Biochemist: What surface does this nanobody cover on its target, a DUF2795 domain-containing protein from Corynebacterium?

The target sequence is: MTDVYQEYEWLDAVLPPSVYRDVAEQDYAAGEPESAIANLLEDALEEGAVTPEIVQRLKREYSSDPFIGPVIEICERKLAAGELS

The starting nanobody is: QVQLVESGGGMVQPGGSLRLSCAASGFTISKAIMSWVRRAPGKGPEWVSTIFRIEGVTSYAESVEGRFTISRDNAKNTLYLQMNSLKPEDTALYYCAKDAASFFDGGGGYWGQGTQVTVSS

Co-folded model of the target and the binder:
């Protein structure tokens, strides 16, 4: 099981450099890794950088998290609609 | 410096409505994930609702879904909670929070002084 700080670090590592990090990095540094993941995922979605692999991994352990879960759902809807390119 | 000031609480009968406000200063509210959290007498904090940076994305605790609506006014830098169909179990001190995950874990997040909502006949 990967702890939530390690999950943030993985997400940061797999996303392209075009995805904005400033808000997520502030949350991460403040000890707010769930908010950091949610913010980074929101910024990735704006850049069309969310992949099915990212969503499937996050869903395993974070689908019921009140910050991460709602963003996962939006990503799923956009992937299913073919809106990520 | 980050400051959050809640207002709009009061005493209402069951089935009534209130709108809570949270005036934010020291940061831009539209660039933060913002939450409402409540504490009933003698209980720990309970997450109520969260509004995300992506337009139209919100989440709610099951106990309030369909009755409460979180919103913000970016021009006024203010967060709102519209509470309808209020029940006695909604009685609590309501806080708005920046980075609500830290509120539960005791981290470095920010919250205001709270505004009291009392639902009683």
């Amino acid at each position: 099981m990967t702890d939530v700080y390690q999950e943030y670090e993985w997400l940061d590592a797999v996303l392209p450099p075009s995805v904005y990090r400033d808000v997520a990095e502030q949350d991460y540094a403040a000890g707010e890794p769930e908010s950091a993941i949610a913010n980074l995922l929101e910024d990735a979605l704006e850049e069309g950088a969310v992949t099915p692999e990212i969503v499937q991994r996050l869903k395993r352990e974070y689908s019921s998290d009140p910050f991460i879960g709602p963003v996962i759902e939006i990503c799923e809807r956009k992937l299913a609609a073919g809106e990520l390119s | 410096q980050v400051q959050l000031v809640e207002s709009g609480g009061g005493m209402v009968q069951p089935g009534g409505s209130l709108r809570l406000s949270c005036a934010a200063s020291g940061f831009t509210i539209s660039k933060a994930i913002m939450s409402w959290v409540r504490r009933a007498p003698g209980k720990g904090p309970e997450w109520v609702s969260t509004i995300f940076r992506i337009e139209g994305v919100t989440s709610y605790a099951e106990s309030v879904e369909g009755r409460f609506t979180i919103s913000r006014d970016n021009a006024k830098n203010t967060l709102y909670l519209q509470m309808n169909s209020l029940k006695p179990e909604d009685t609590a001190l309501y806080y708005c929070a920046k980075d609500a995950a830290s509120f539960f874990d005791g981290g470095g997040g920010y919250w205001g002084q709270g505004t009291q909502v009392t639902v009683s006949s």

Structural biologist: The site in question is a largely helical surface with adjoining loops, mixing acidic, nonpolar and a few basic side chains. All structures and binding effects here are computed predictions, not laboratory measurements. Numbering runs sequentially along each chain, without an antibody scheme.

Biochemist: What happens with Phe52 to Arg in the binding loop CDR2, plus Asp99 to His in CDR3?

Structural biologist: Predicted binding is reduced. Neither this variant nor the starting design can be placed reliably on the target, so contacts offer no explanation. The start remains the current lead.

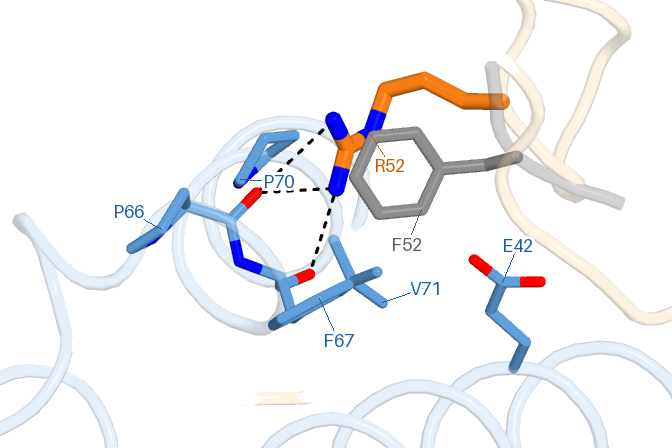
Phe52 to Arg, with the old side chain gray, the new one orange, and target residues including Glu42 and Phe67 blue. These views use one predicted model apiece and draw its polar contacts as dashes; the discussion ignores those that don't recur across predictions.

Biochemist: And Phe104 to Leu, in CDR3?

Structural biologist: Predicted binding is essentially unchanged. With either an aromatic ring or a smaller aliphatic side chain here, the nanobody's placement is uncertain. The change is not kept.

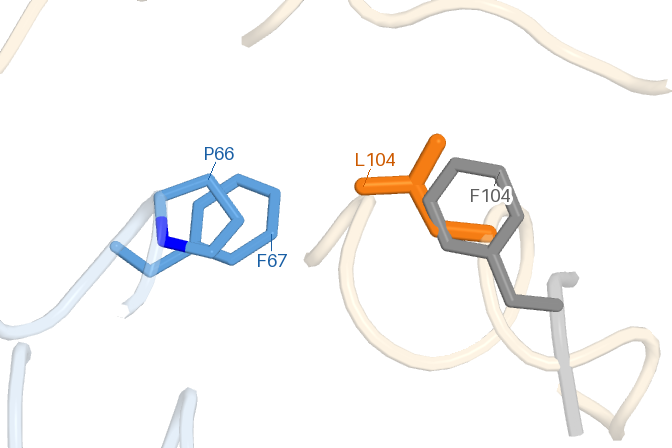
Phe104 to Leu, with target Pro66 and Phe67.

Biochemist: What about Asp99 to Glu with Ser102 to Glu, both in CDR3?

Structural biologist: The pair is computed to be about neutral and is dropped. A defined arrangement does emerge, with Glu99 hydrogen bonding to target Asn39 and, through backbone, Ser35. But Glu99 lies against target Asp27 and Glu102 near target Glu32, so repulsion may offset those bonds.

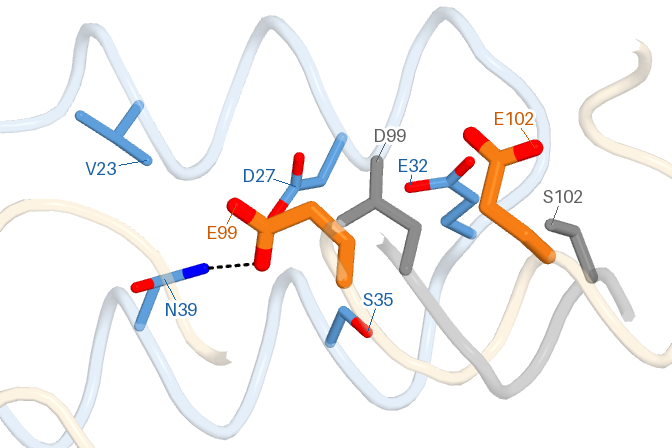
Asp99 to Glu and Ser102 to Glu, with target Asp27, Glu32, Ser35 and Asn39.

Biochemist: How do Ile54 to His and Val57 to Thr fare in CDR2?

Structural biologist: This variant is expected to be a far stronger binder and becomes the current lead. Unlike the start, it docks convincingly. His54 makes side-chain and backbone hydrogen bonds with target Glu42 and rests against Leu45 and Ile74, while Thr57 also meets target Ile74. A polar ring plausibly suits this acidic edge, though the two changes cannot be credited separately.

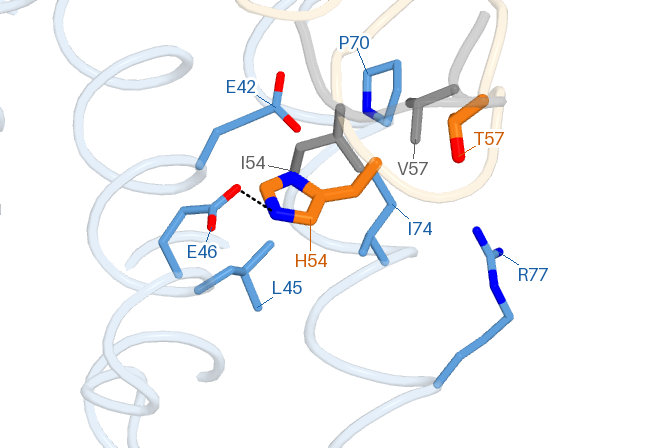
Ile54 to His and Val57 to Thr, with target Glu42, Leu45 and Ile74.

Biochemist: What does Phe52 to Ile do on that background?

Structural biologist: Predicted binding is greatly improved, and the change is kept. The phenylalanine lay against target Phe67, Pro70 and Val71, whereas isoleucine meets Glu42 and Ile74. The nanobody shifts, bringing its framework Trp47 and CDR2 Thr50 onto target Pro70, and its Arg53 into a hydrogen bond with the backbone of target Asn39.

In exchange, Arg53 loses a salt bridge to target Glu46, and His54 loses its side-chain bond to target Glu42 and its contact with Leu45. The smaller residue probably allows better seating overall.

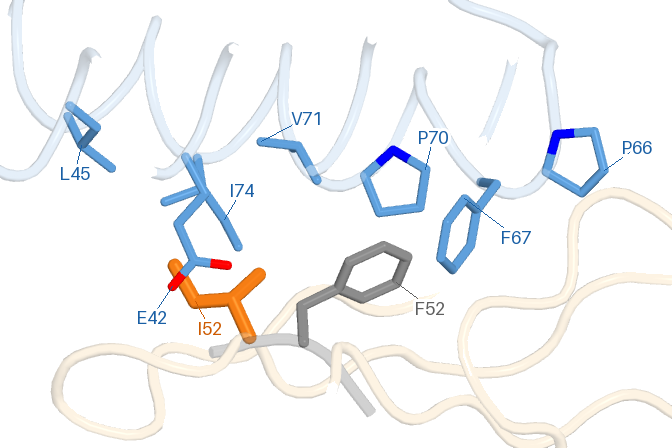
Phe52 to Ile, with target Glu42, Phe67, Pro70 and Ile74.

Biochemist: And Ser59 to Phe in CDR2, with Ala100 to Ile in CDR3?

Structural biologist: Together they are computed to be highly unfavorable. Ser59 sat against target Pro70 and Ile74 and hydrogen bonded to Glu73, while Ala100 grazed target Phe67. The variant has no dependable placement. Either larger side chain might crowd the interface, and phenylalanine cannot replace serine's hydrogen bond.

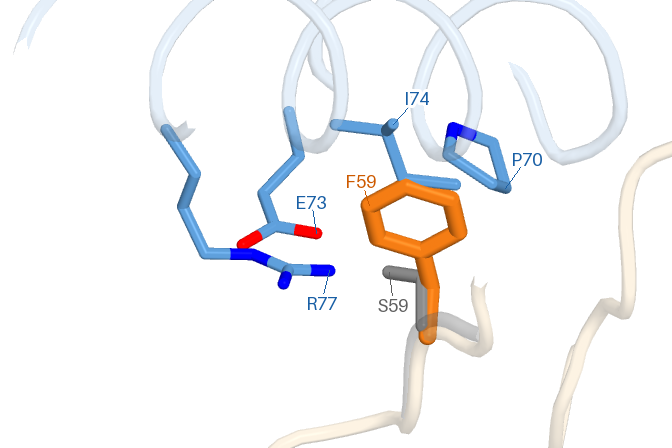
Ser59 to Phe, overlaid on the earlier design's pose, with target Pro70, Glu73 and Ile74.

Biochemist: What comes of Ile52 to Leu with Gly108 to Pro in CDR3?

Structural biologist: Predicted binding is improved, making this the current lead. Leu52 keeps the contacts with target Glu42 and Ile74. Pro108 only brushes target Glu32, where glycine made a backbone hydrogen bond. His54 gains a hydrogen bond to target Asp43, although binder Glu55 and Asp99 now approach like charges, target Glu46 and Glu32 respectively. Leucine may fit better, or proline may stiffen the loop.

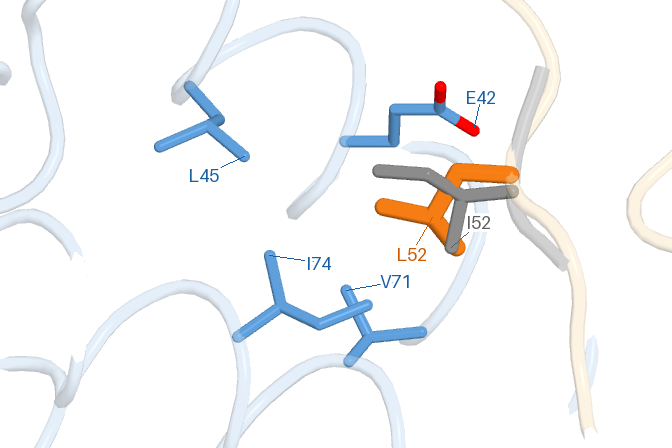
Ile52 to Leu, with target Glu42, Leu45, Val71 and Ile74.

Biochemist: In CDR1, what about Ile33 to Trp?

Structural biologist: That is expected to be a much weaker binder. Ile33 nestles against target Ala38, Asn39 and Phe67, and with tryptophan the docking becomes unreliable. The double ring is probably too large for that space.

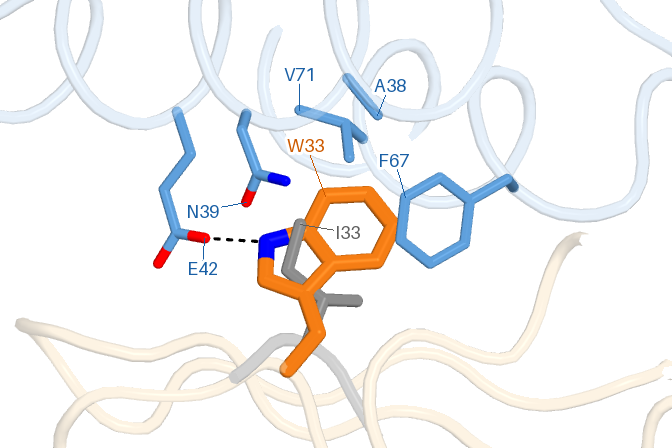
Ile33 to Trp, with target Ala38, Asn39 and Phe67.

Biochemist: How about Arg53 to His in CDR2, with Asp99 to Tyr?

Structural biologist: Predicted binding is sharply reduced. Arg53 formed salt bridges with target Glu42 and Asp43 and hydrogen bonds with Asn39, but histidine holds only Glu42. Tyr99 escapes aspartate's repulsion from target Glu32, lies against Ala38 and Phe67, and bonds to the backbone of Pro66 and Phe67. The nanobody also shifts, taking Ile33 off target Phe67. Losing arginine may outweigh the new contacts, though tyrosine could share responsibility.

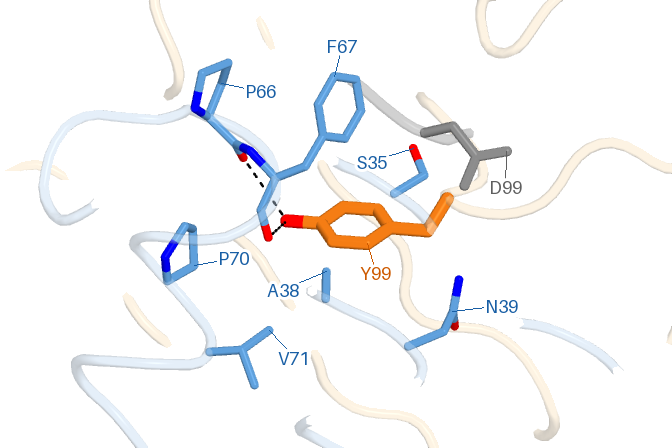
Asp99 to Tyr, with target Ala38, Pro66 and Phe67.

Biochemist: And Arg53 to Ser with Phe104 to Pro?

Structural biologist: This pair is computed to be strongly unfavorable, and no clear docking survives. Serine lacks the charge and reach for arginine's salt bridges, while proline removes a ring that rested on target Pro66 and may reshape CDR3. Either could matter.

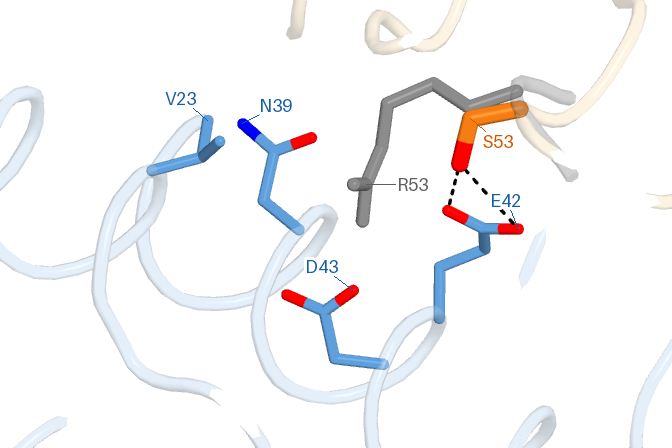
Arg53 to Ser, with target Asn39, Glu42 and Asp43.

Biochemist: What if Leu52 to Phe and His54 to Ile restore those starting residues?

Structural biologist: A far weaker binder is expected. Phe52 keeps target Glu42 but trades Ile74 for Pro70 and Val71. Ile54 retains the backbone bond to target Glu42 but loses the hydrogen bond to Asp43. As the nanobody moves, Trp47 and Thr50 leave target Pro70, consistent with phenylalanine hindering their seating, although both changes may contribute.

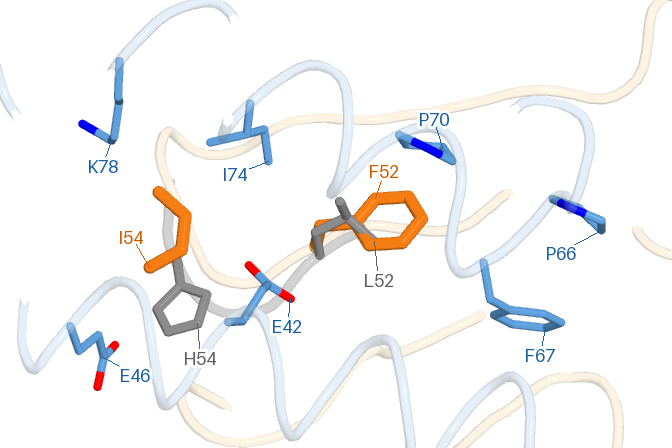
Leu52 to Phe and His54 to Ile, the old binder overlaid on the new pose, with target Glu42, Glu46 and Pro70.

Biochemist: What does Asp99 to Asn do alone?

Structural biologist: It leaves predicted binding about the same, so Asp99 stays. The neutral amide replaces a like-charge approach to target Glu32 with a hydrogen bond. That looks attractive, but the result suggests the repulsion costs little.

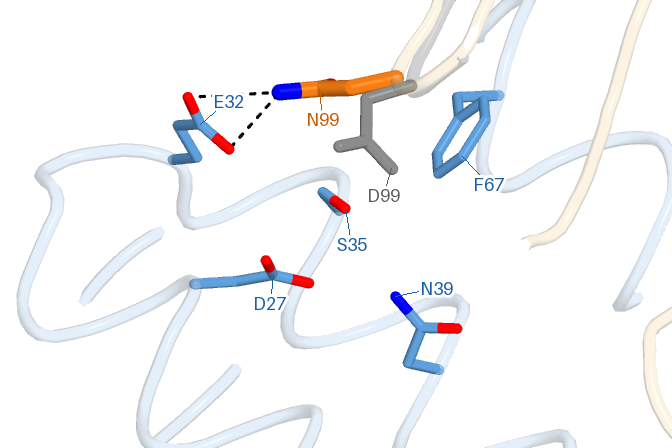
Asp99 to Asn, with target Asp27, Glu32 and Ser35.

Biochemist: And Thr58 to Ser, in CDR2?

Structural biologist: The change is computed to be unfavorable. Both residues make a backbone hydrogen bond with target Arg77. Nearby, however, His54 switches from target Asp43 to Glu42, and Glu55 loses its salt bridge to target Lys78 along with its repulsion from Glu46. Threonine's branched side chain may help hold the loop in shape.

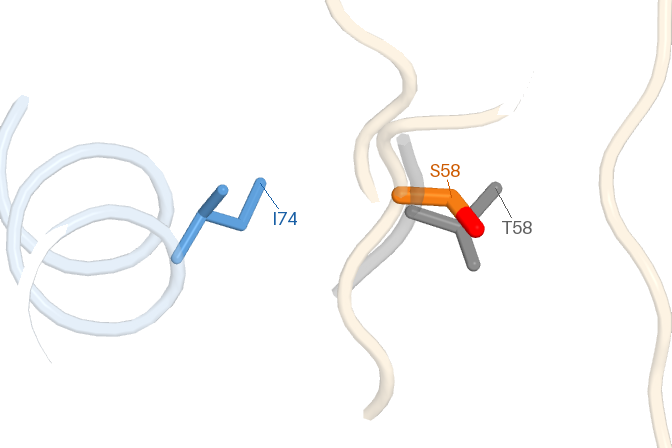
Thr58 to Ser, with target Ile74.

Biochemist: How does Ile33 to Leu fare with Asp99 to Glu?

Structural biologist: Predicted binding is reduced. Leu33 still touches target Phe67 but loses Ala38 and Asn39. Glu99 reaches target Phe67 too, while exchanging one acidic neighbor, Glu32, for another, Asp27. Isoleucine's shape may fill the site better, but its effect is not isolated.

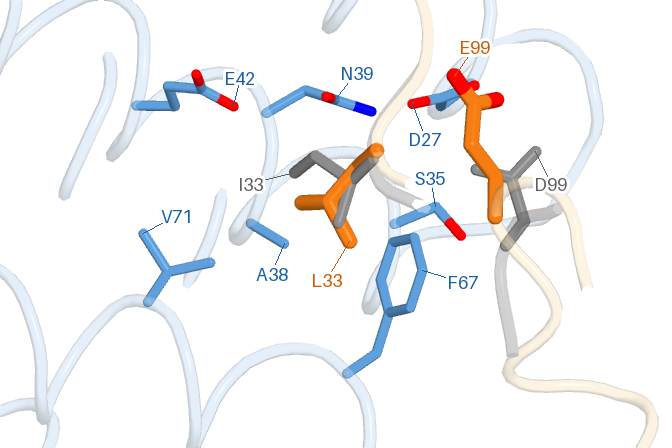
Ile33 to Leu and Asp99 to Glu, with target Asp27, Ala38, Asn39 and Phe67.

Biochemist: And Ile33 to Leu with His54 to Tyr?

Structural biologist: This variant is expected to bind much more weakly. Leu33 again retains only target Phe67. Tyr54 preserves histidine's hydrogen bonds to target Glu42 and Asp43, but Glu55 loses its bridge to target Lys78. The larger ring may disturb CDR2, compounding looser packing in CDR1.

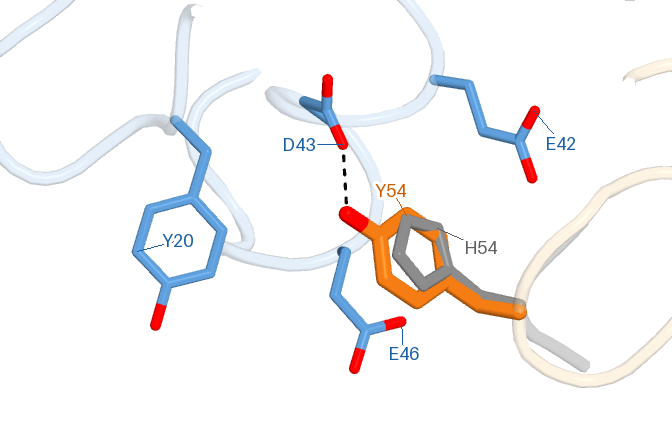
His54 to Tyr, with target Glu42, Asp43 and Glu46.

Biochemist: What about Arg53 to Tyr by itself?

Structural biologist: Predicted binding is greatly reduced. Tyrosine keeps the backbone bond and packing with target Glu42 and hydrogen bonds to Asp43, but the salt bridges and the bonds to target Asn39 disappear. This isolates Arg53's importance, which probably lies in its positive charge and long reach.

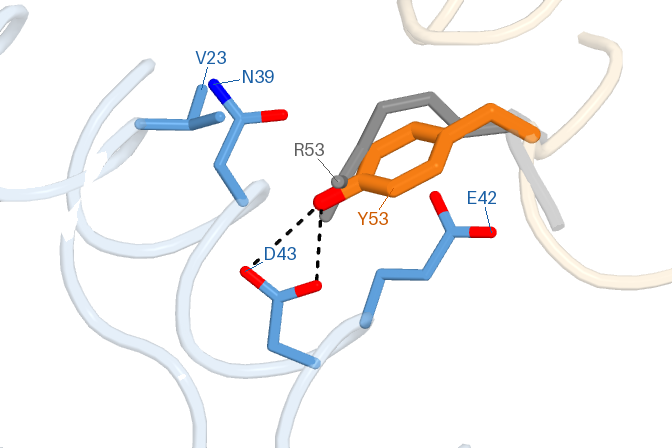
Arg53 to Tyr, with target Asn39, Glu42 and Asp43.

Biochemist: Which design comes out best overall?

Structural biologist: The one carrying Phe52 to Leu, Ile54 to His, Val57 to Thr and Gly108 to Pro. It is expected to be a far stronger binder than the start, with a confidently modelled interface.

Its sequence is: QVQLVESGGGMVQPGGSLRLSCAASGFTISKAIMSWVRRAPGKGPEWVSTILRHEGTTSYAESVEGRFTISRDNAKNTLYLQMNSLKPEDTALYYCAKDAASFFDGGPGYWGQGTQVTVSS

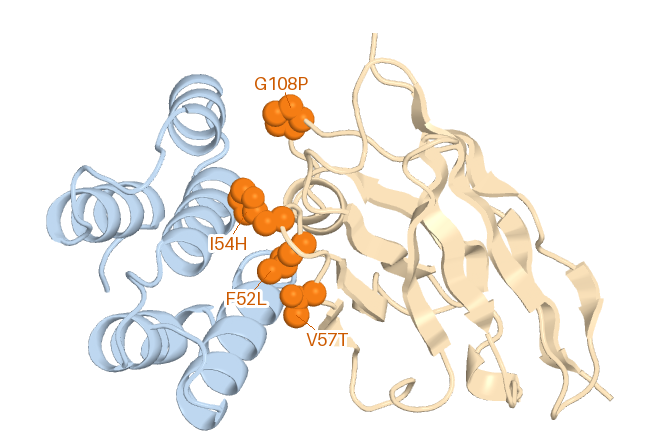
The final complex, with the target pale blue, the binder pale orange, and side chains that differ from the start as orange spheres.

Biochemist: So what does this target want from a binder?

Structural biologist: The predictions favor an interface centered on CDR2. Facing target Asn39, Glu42 and Asp43, they favor a long, positive side chain at binder position 53 and a compact hydrogen-bonding ring at 54. Binder Glu55 pairs with target Lys78, and threonine is preferred to serine at binder position 58.

For packing, they favor medium aliphatic side chains: Leu52 against target Ile74, and Ile33 against target Ala38 and Phe67. Binder Trp47, Thr50, Thr57, Ser59, Ala100 and Phe104 complete the cover over the target's nonpolar patch from Pro66 to Ile74.

They argue against replacing binder Arg53 or putting bulky aromatics at 33 or 52 and, less certainly, against enlarging 59 and 100 together. Neutralizing binder Asp99 brings no clear predicted gain, and new contacts seem unlikely to pay if they cost CDR2 its hold on the acidic helix.